# A helical minibinder for a Parcubacteria response regulator

## The starting design

The starting design is a 94-residue minibinder that lays two helices against a two-component response regulator from the Parcubacteria group.

Target sequence, possibly one domain of the protein: MNGNFSDKEIEGGNREQKEKPKQVVWIIDDSSAIQETVGEFLKMEGFEIRTFSSGESALEALGKEKPPFAFIIDGNLGSDKMEGWQITQALGERGVNAFIVAHSSDNRDNSRIEEEAKKFGIRVKSFEKGGYQYSFDEMAEAIRSLKD

Starting binder sequence: SEEEETEEERIRRWARMRKMKELLEGLLERLREIKRRRRPGDEEELEEAEAQVGLAYLLLRRMLRNLPPGEDREEIRRQFRVVDELYEEIILGN

This is the structural model for those sequences.
Amino acid sequence: MNGNFSDKEIEGGNREQKEKPKQVVWIIDDSSAIQETVGEFLKMEGFEIRTFSSGESALEALGKEKPPFAFIIDGNLGSDKMEGWQITQALGERGVNAFIVAHSSDNRDNSRIEEEAKKFGIRVKSFEKGGYQYSFDEMAEAIRSLKD
Amino acid sequence: SEEEETEEERIRRWARMRKMKELLEGLLERLREIKRRRRPGDEEELEEAEAQVGLAYLLLRRMLRNLPPGEDREEIRRQFRVVDELYEEIILGN
Repeated sequence: MNGNFSDKEIEGGNREQKEKPKQVVWIIDDSSAIQETVGEFLKMEGFEIRTFSSGESALEALGKEKPPFAFIIDGNLGSDKMEGWQITQALGERGVNAFIVAHSSDNRDNSRIEEEAKKFGIRVKSFEKGGYQYSFDEMAEAIRSLKD
Repeated sequence: SEEEETEEERIRRWARMRKMKELLEGLLERLREIKRRRRPGDEEELEEAEAQVGLAYLLLRRMLRNLPPGEDREEIRRQFRVVDELYEEIILGN
């Protein structure tokens, strides 16, 4: 009977030879500098990153791809573009189950994203760009907490 | 432990750090130009540029702080002091 409990039978080979899929985070921000900075940090933390310069392009991709584990959403993406709270509203209407990081230099934008996320029961946390309390480690921890 | 860095990991770390240094230098030069120009209505552009510099600088300082112990750590920190000096000049001075 010991053969039934061998490492070979318990998938020992599968366990050691396969790399776990990375959690995917989407960054929605019209600033290439923000996309690169936050993107590089999150890659160093083990996430897979996609970047979008508009809510419209991110929502189009959602129609064709699996949702990410989390979104990082800028508050103001430029004239004639969806604002962060509108992007959040659209995610909620689609029933997307993903964590949201509200990521604006203006906390009024962050508050509005939080309000929209809460209407749909979406977990959200705000990080003010350029705020003196800004912490990359806290952001990564917040994203990871969805799995815990 | 991750203190035993492979050669491939070292090369990738250097590439990331050079990339961030170059990005930050460009952001600092842009910020300097905005401050020199100083026009009515520039407040949003200035705030955005300062936020971008702040985040890039914060990340680069994190990378420098987290360098593994070893023979090249002090050399890397020395090469990057120029960026600290530029940041202080543009953000804190003038």

All structures and outcomes here are computed, not measured, and real binding may differ.

On binder helix 1, R16 lies against target M44, M20 against target T37, and L23 and L27 against target A33. On helix 2, A51 meets target K129, while Q52 hydrogen-bonds to target S31 and touches target A33 and I34. Binder L55, L58 and L59 together cover target T37, F41, K129, Y134 and F136. Further along, binder R62 rests on target F41 and forms salt bridges with target E45 and D137, and binder M63 touches target M44.

Every swap is in the binder. Each variant is built on and compared with the incumbent, the best design up to that point.

## The hydrophobic face and the loop between the helices

E48->L/L55->H/A56->Y is predicted to weaken binding sharply. In the starting design, L55 sits against target K129, Y134 and F136, while E48 and A56 only graze target S31 and T37. The variant cannot be placed reliably. A polar histidine may suit the aromatic patch poorly, and tyrosine may crowd position 56, but the effects cannot be separated.

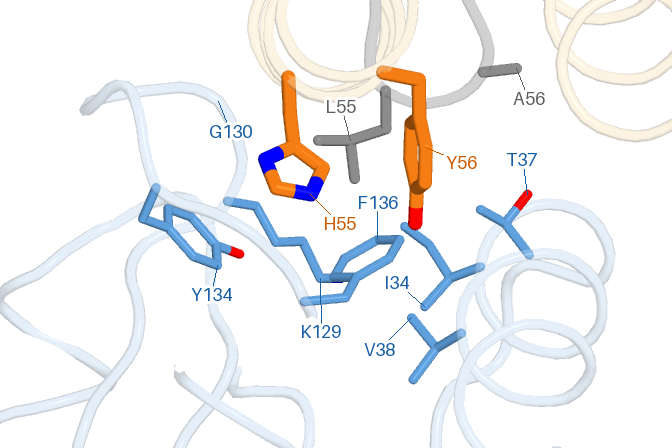
L55->H and A56->Y near target T37, K129, Y134 and F136, with old side chains gray, new ones orange and target residues blue. Throughout, dashed lines are the polar contacts of just the one model drawn; some don't hold up in repeat predictions, and the text doesn't count them.

With L27->I/A51->N/L59->F, predicted affinity is much lower, and the binding mode becomes uncertain. L27 and A51 originally meet target A33 and K129, and L59 fits among target T37, F41 and F136. That space may be too tight for a phenyl ring, though either other swap could be responsible.

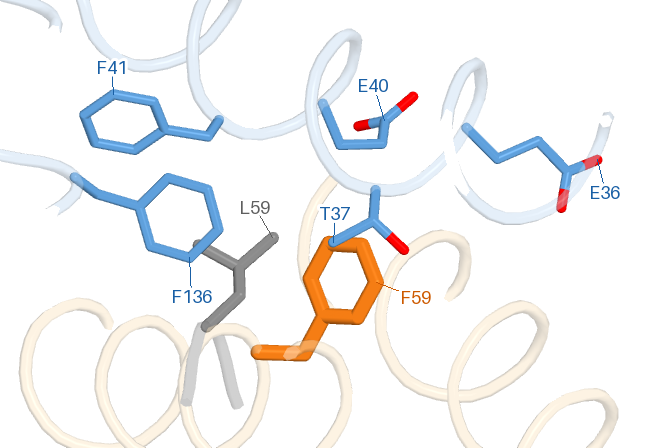
L59->F overlaid on the earlier pose, beside target T37, F41 and F136.

P40->A is predicted to be very harmful. This binder loop residue makes no consistent contact with the target, yet the variant has no dependable docking position. Contacts do not explain the result; proline's restricted backbone may help set the turn between the helices.

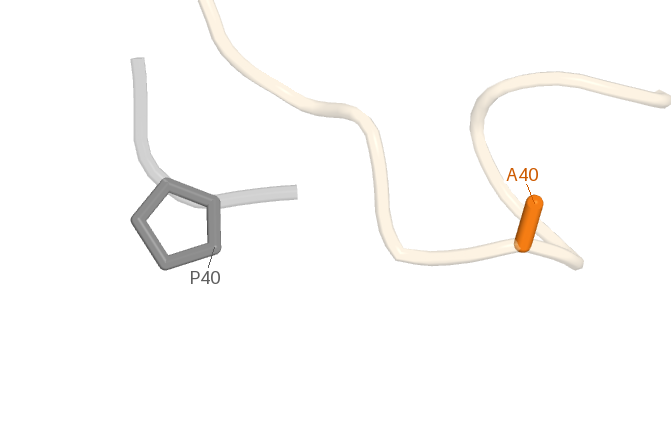
P40->A overlaid on the earlier pose, with no target residue close enough to draw.

For L58->F, predicted affinity is far lower. Leucine touches both target Y134 and F136, whereas phenylalanine keeps only F136, and binder L59 loses its own contact with that residue. The rigid ring seems to disturb a patch that the two leucines cover well together.

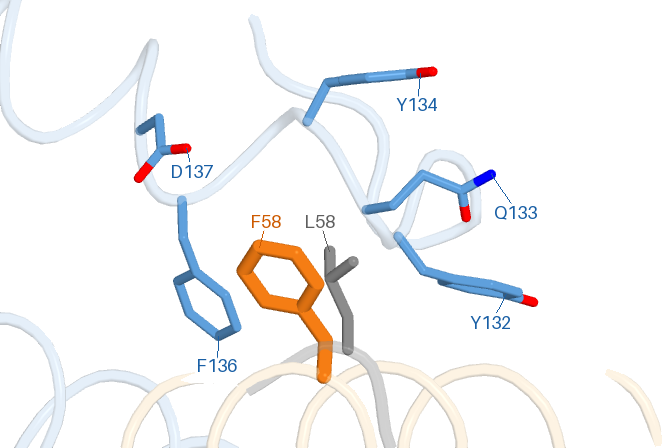
L58->F beside target Y134, F136 and D137.

L55->D/L58->V/L59->V is predicted to weaken binding greatly. The swaps remove the leucines covering target F41, Y134 and F136, and no credible complex emerges. Aspartate would bring charge to a greasy surface, while valine has less reach than leucine and favors helices less. Any of these could contribute.

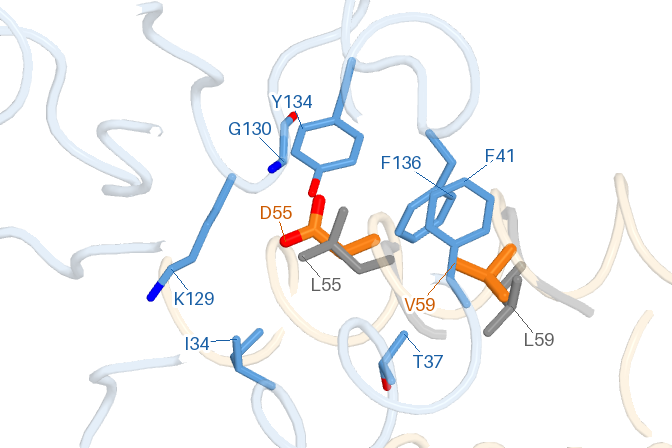
L55->D and L59->V overlaid on the earlier pose, near target T37, F41, Y134 and F136.

R16->A/L23->Y/L58->F also gives much lower predicted affinity, with the binder's placement unresolved. It shortens the side chain touching target M44 and enlarges the one against target A33. Since L58->F is already very harmful alone in the predictions, little can be learned about the helix 1 swaps. The starting design remains the incumbent.

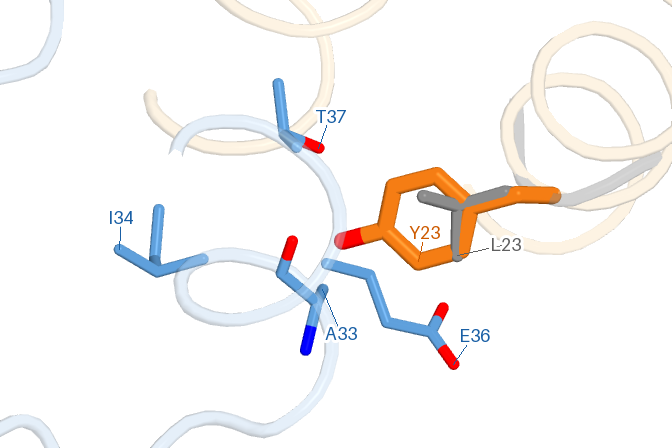
L23->Y overlaid on the earlier pose, near target A33, E36 and T37.

## The end of helix 2 and the surrounding contacts

N66->R is predicted to strengthen binding. Asparagine has no lasting contact with the target, but arginine forms a salt bridge with target D137. Its length and positive charge plausibly let it reach this acidic edge without disturbing the leucines. The variant becomes the incumbent, and R66 is carried forward.

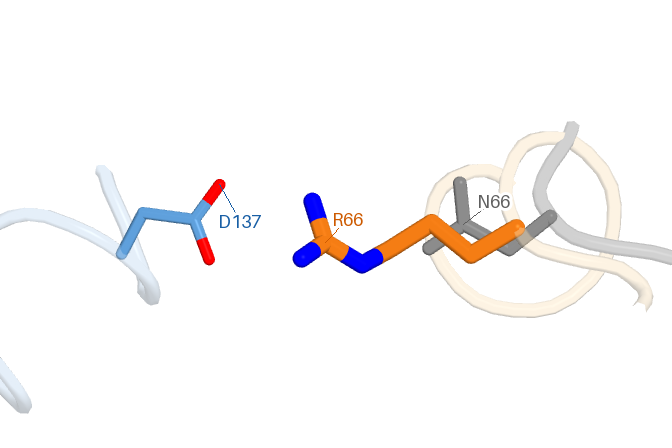
N66->R beside target D137.

Predicted affinity is far lower with L23->Y/Q52->M/R62->I. In the incumbent, L23 touches target A33 and E36, Q52 hydrogen-bonds to target S31, and R62 pairs with target E45 and D137. The new side chains add bulk at 23 and give up that polar chemistry at 52 and 62. With no trustworthy model of the complex, no single swap can be blamed.

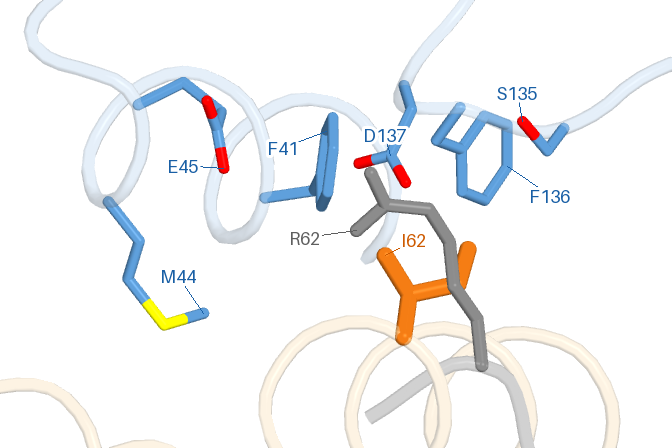
R62->I near target F41, E45, F136 and D137.

L67->I is predicted to be harmless, with no evident gain. Neither side chain engages the target consistently from this loop just past helix 2, which fits the indifference to a change in branching. The incumbent keeps L67.

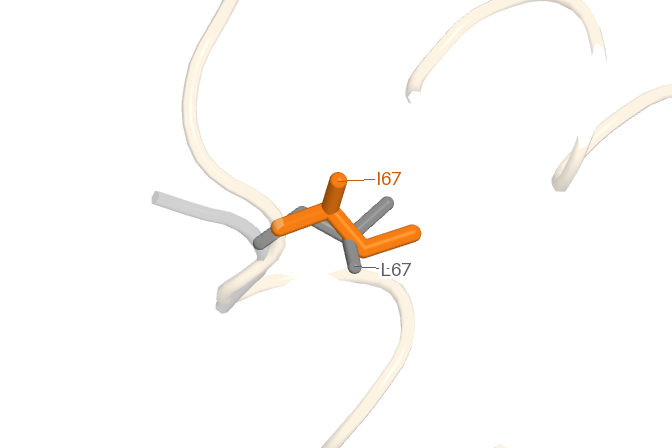
L67->I, with no target residue near enough to be shown.

M63->K is predicted to weaken binding severely. Methionine makes a nonpolar contact with target M44, and with lysine the binder finds no well-defined position. Lysine is similarly long and flexible, so its charged tip is the likely difficulty.

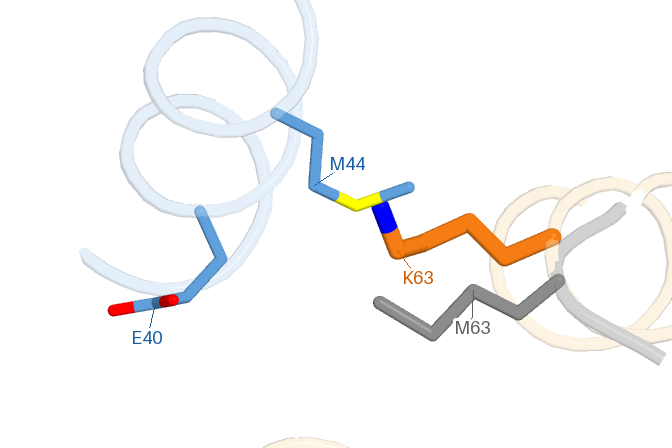
M63->K overlaid on the earlier pose, beside target E40 and M44.

With L23->F, predicted affinity is again much lower. Leucine lies against target A33 and E36, and the phenylalanine variant cannot be docked convincingly. There may be too little room for a ring against this target helix, which would also fit both variants containing L23->Y.

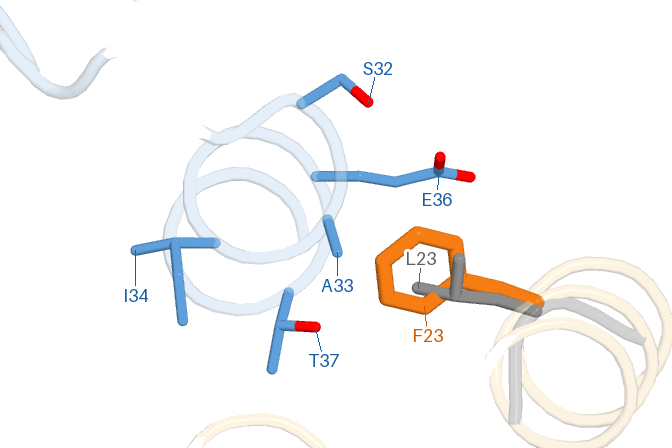
L23->F overlaid on the earlier pose, near target A33, E36 and T37.

E2->Q/T6->D/R62->A is predicted to be strongly harmful and leaves the pose in doubt. E2 and T6, near the binder's N-terminus, have no regular target partners. Alanine at 62 can neither cover target F41 nor pair with target E45 and D137, making it the natural suspect, although it is not tested alone.

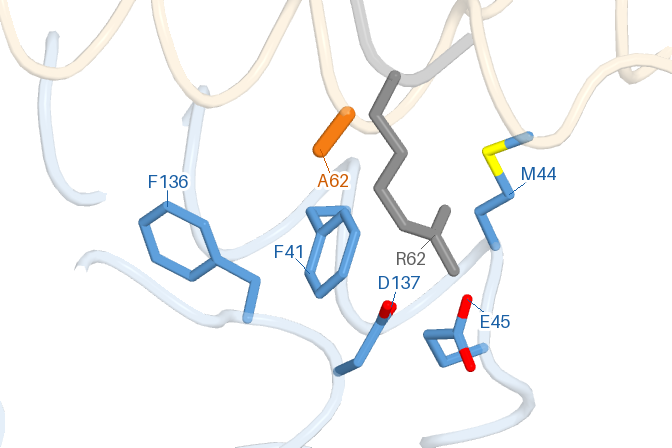
R62->A near target F41, E45 and D137.

## Along helix 2

For A51->I/Q52->E/L67->I, predicted affinity is higher. I51 keeps alanine's contact with target K129, and E52 keeps the hydrogen bond to target S31 and the contacts with target A33 and I34. I67 still has no stable partner. Elsewhere, binder K19 comes near target K43, a like-charge pairing that is unlikely to help.

The contacts offer no clear explanation. Isoleucine may bury more of the lysine's hydrocarbon stem, and glutamate may accept a stronger hydrogen bond. L67->I is neutral alone, which points toward the other swaps without distinguishing them. All three pass into the new incumbent.

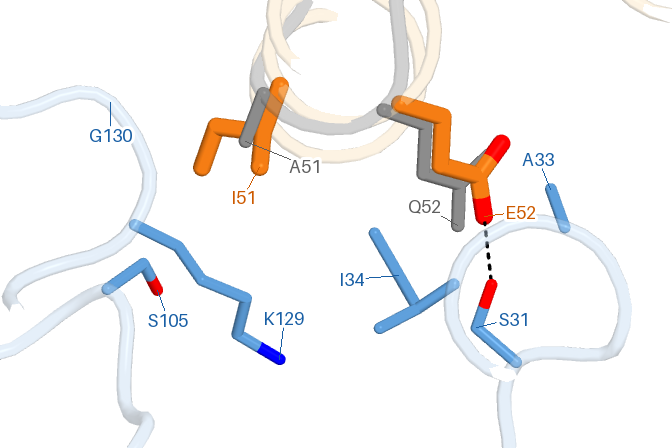
Q52->E and A51->I near target S31, A33, I34 and K129.

R62->I leaves predicted affinity about the same. Arginine's contact with target F41 and its salt bridges to target E45 and D137 give way to an isoleucine contact with target F136. Meanwhile, binder R66 picks up target M44 and a salt bridge to target E45, apparently compensating. This suggests that the earlier triple containing R62->I suffered from its other swaps, though the background differs. The incumbent retains R62.

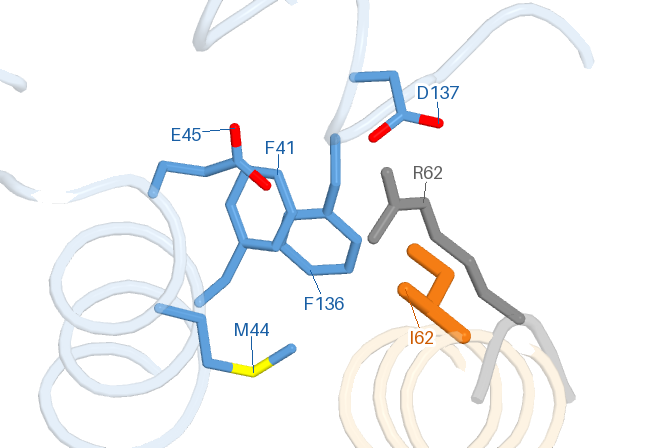
R62->I beside target F41, M44, E45 and F136.

A56->S is predicted to be harmless but no improvement. Serine, like alanine, only brushes target T37, so a small hydroxyl seems to fit without adding anything useful. A56 stays.

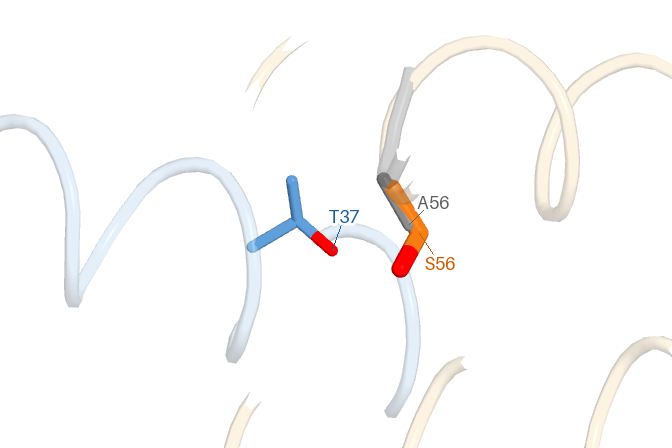
A56->S next to target T37.

## Helix 1 and its neighbors on helix 2

R13->Y/A56->M/M63->K is predicted to weaken binding substantially. Position 13 stays out of regular contact. M56 reaches target A33, where alanine only skimmed target T37. K63 keeps the contact with target M44 and adds a salt bridge to target E40, which binder L59 now also touches.

However, binder R16 loses target M44, and binder K19 loses its contact and salt bridge with target E40. K63 may be competing with helix 1 for that acid. M63->K fares badly alone too, but the other swaps may share the cost.

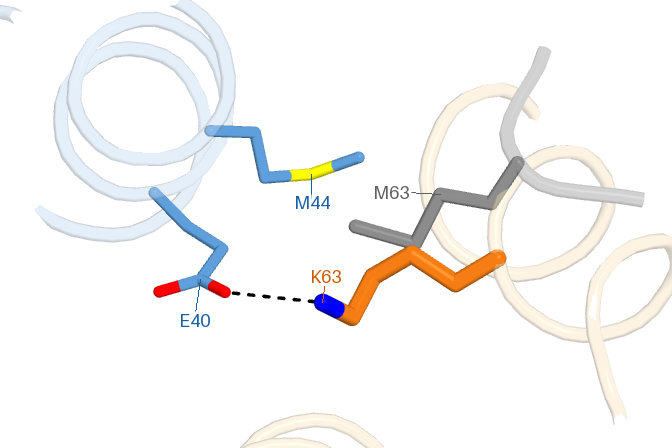
M63->K beside target E40 and M44.

With R16->E/E22->R/L28->A, predicted affinity is far lower, and no reliable arrangement is found. In the incumbent, R16 lies against target E40 and M44 and forms a salt bridge with that glutamate, so reversing its charge probably causes repulsion. E22 and L28 have no persistent target contacts, though trimming L28 could loosen the binder's own fold.

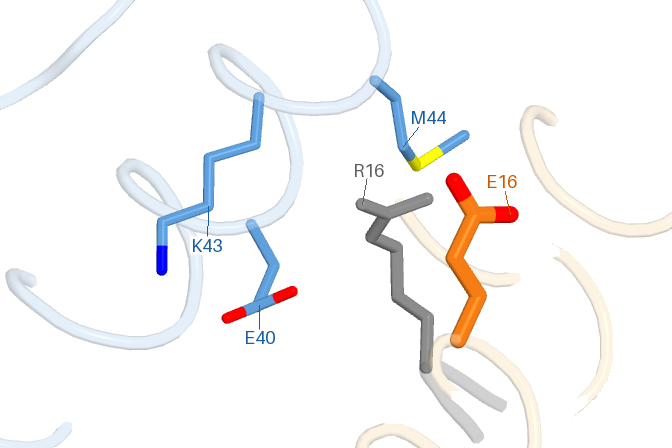
R16->E overlaid on the earlier pose, near target E40, K43 and M44.

R16->G/E52->L/L55->F is predicted to be very harmful. Glycine gives up arginine's contacts with target E40 and M44. L52 loses the hydrogen bond to target S31 and only grazes target A33. F55 leaves target K129, keeps target Y134 and spreads onto target I34, T37, V38 and F136.

The binder shifts: its M20, L23 and I51 gain target M44, E40 and I34 respectively, while its K19 moves away from target E36, E40 and K43. The added nonpolar contact apparently cannot offset the lost polar pairings, though no swap is isolated.

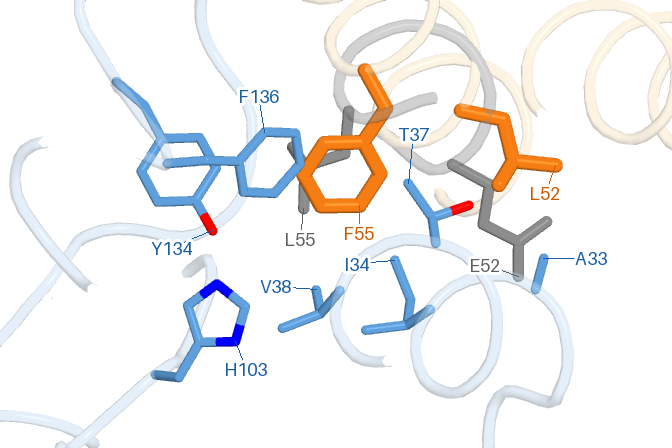
L55->F and E52->L near target A33, I34, T37, Y134 and F136.

## What the target wants

The best design overall is the starting design with A51->I/Q52->E/N66->R/L67->I. Its predicted affinity is higher than the start's, and its interface is modelled with confidence.

Final binder sequence: SEEEETEEERIRRWARMRKMKELLEGLLERLREIKRRRRPGDEEELEEAEIEVGLAYLLLRRMLRRIPPGEDREEIRRQFRVVDELYEEIILGN

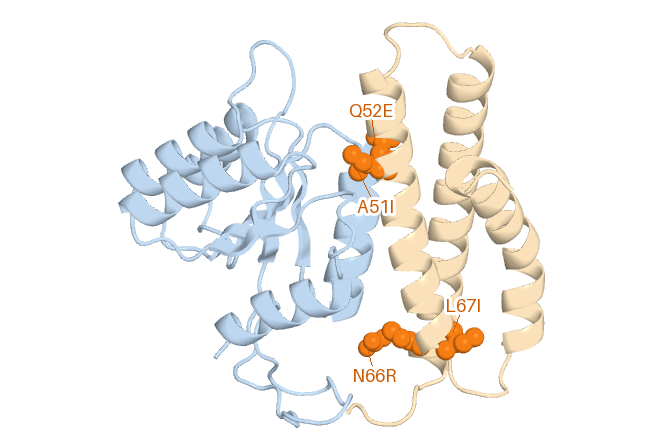
The whole final complex, with the target pale blue, the binder pale orange and side chains that differ from the start as orange spheres.

The predictions favor a medium-sized aliphatic center. Binder leucines 55, 58 and 59 cover target F41, Y134 and F136, with M63 against target M44 and L23 and L27 along target E36 and A33. The clearest things to avoid are phenylalanine at 23 or 58 and lysine at 63, each predicted to be very harmful alone. Rings at 55 and 59 also fare poorly, though only in combinations.

Around that center, the predictions favor positive charge facing the target's acids. Binder R66 pairs with target D137 and is the one gain traced to a single swap. Binder R16 and K19 pair with target E40, and K19 also with target E36. Position 62 accepts arginine or, in a design that has R66 to reach target E45, isoleucine.

At the other end of helix 2, the favored design has a hydrogen-bond acceptor at 52 for target S31 and isoleucine at 51 against target K129, supported as a pair. Position 56 tolerates alanine or serine, and 67 leucine or isoleucine. The predictions also favor keeping binder P40, even though it lies away from the target.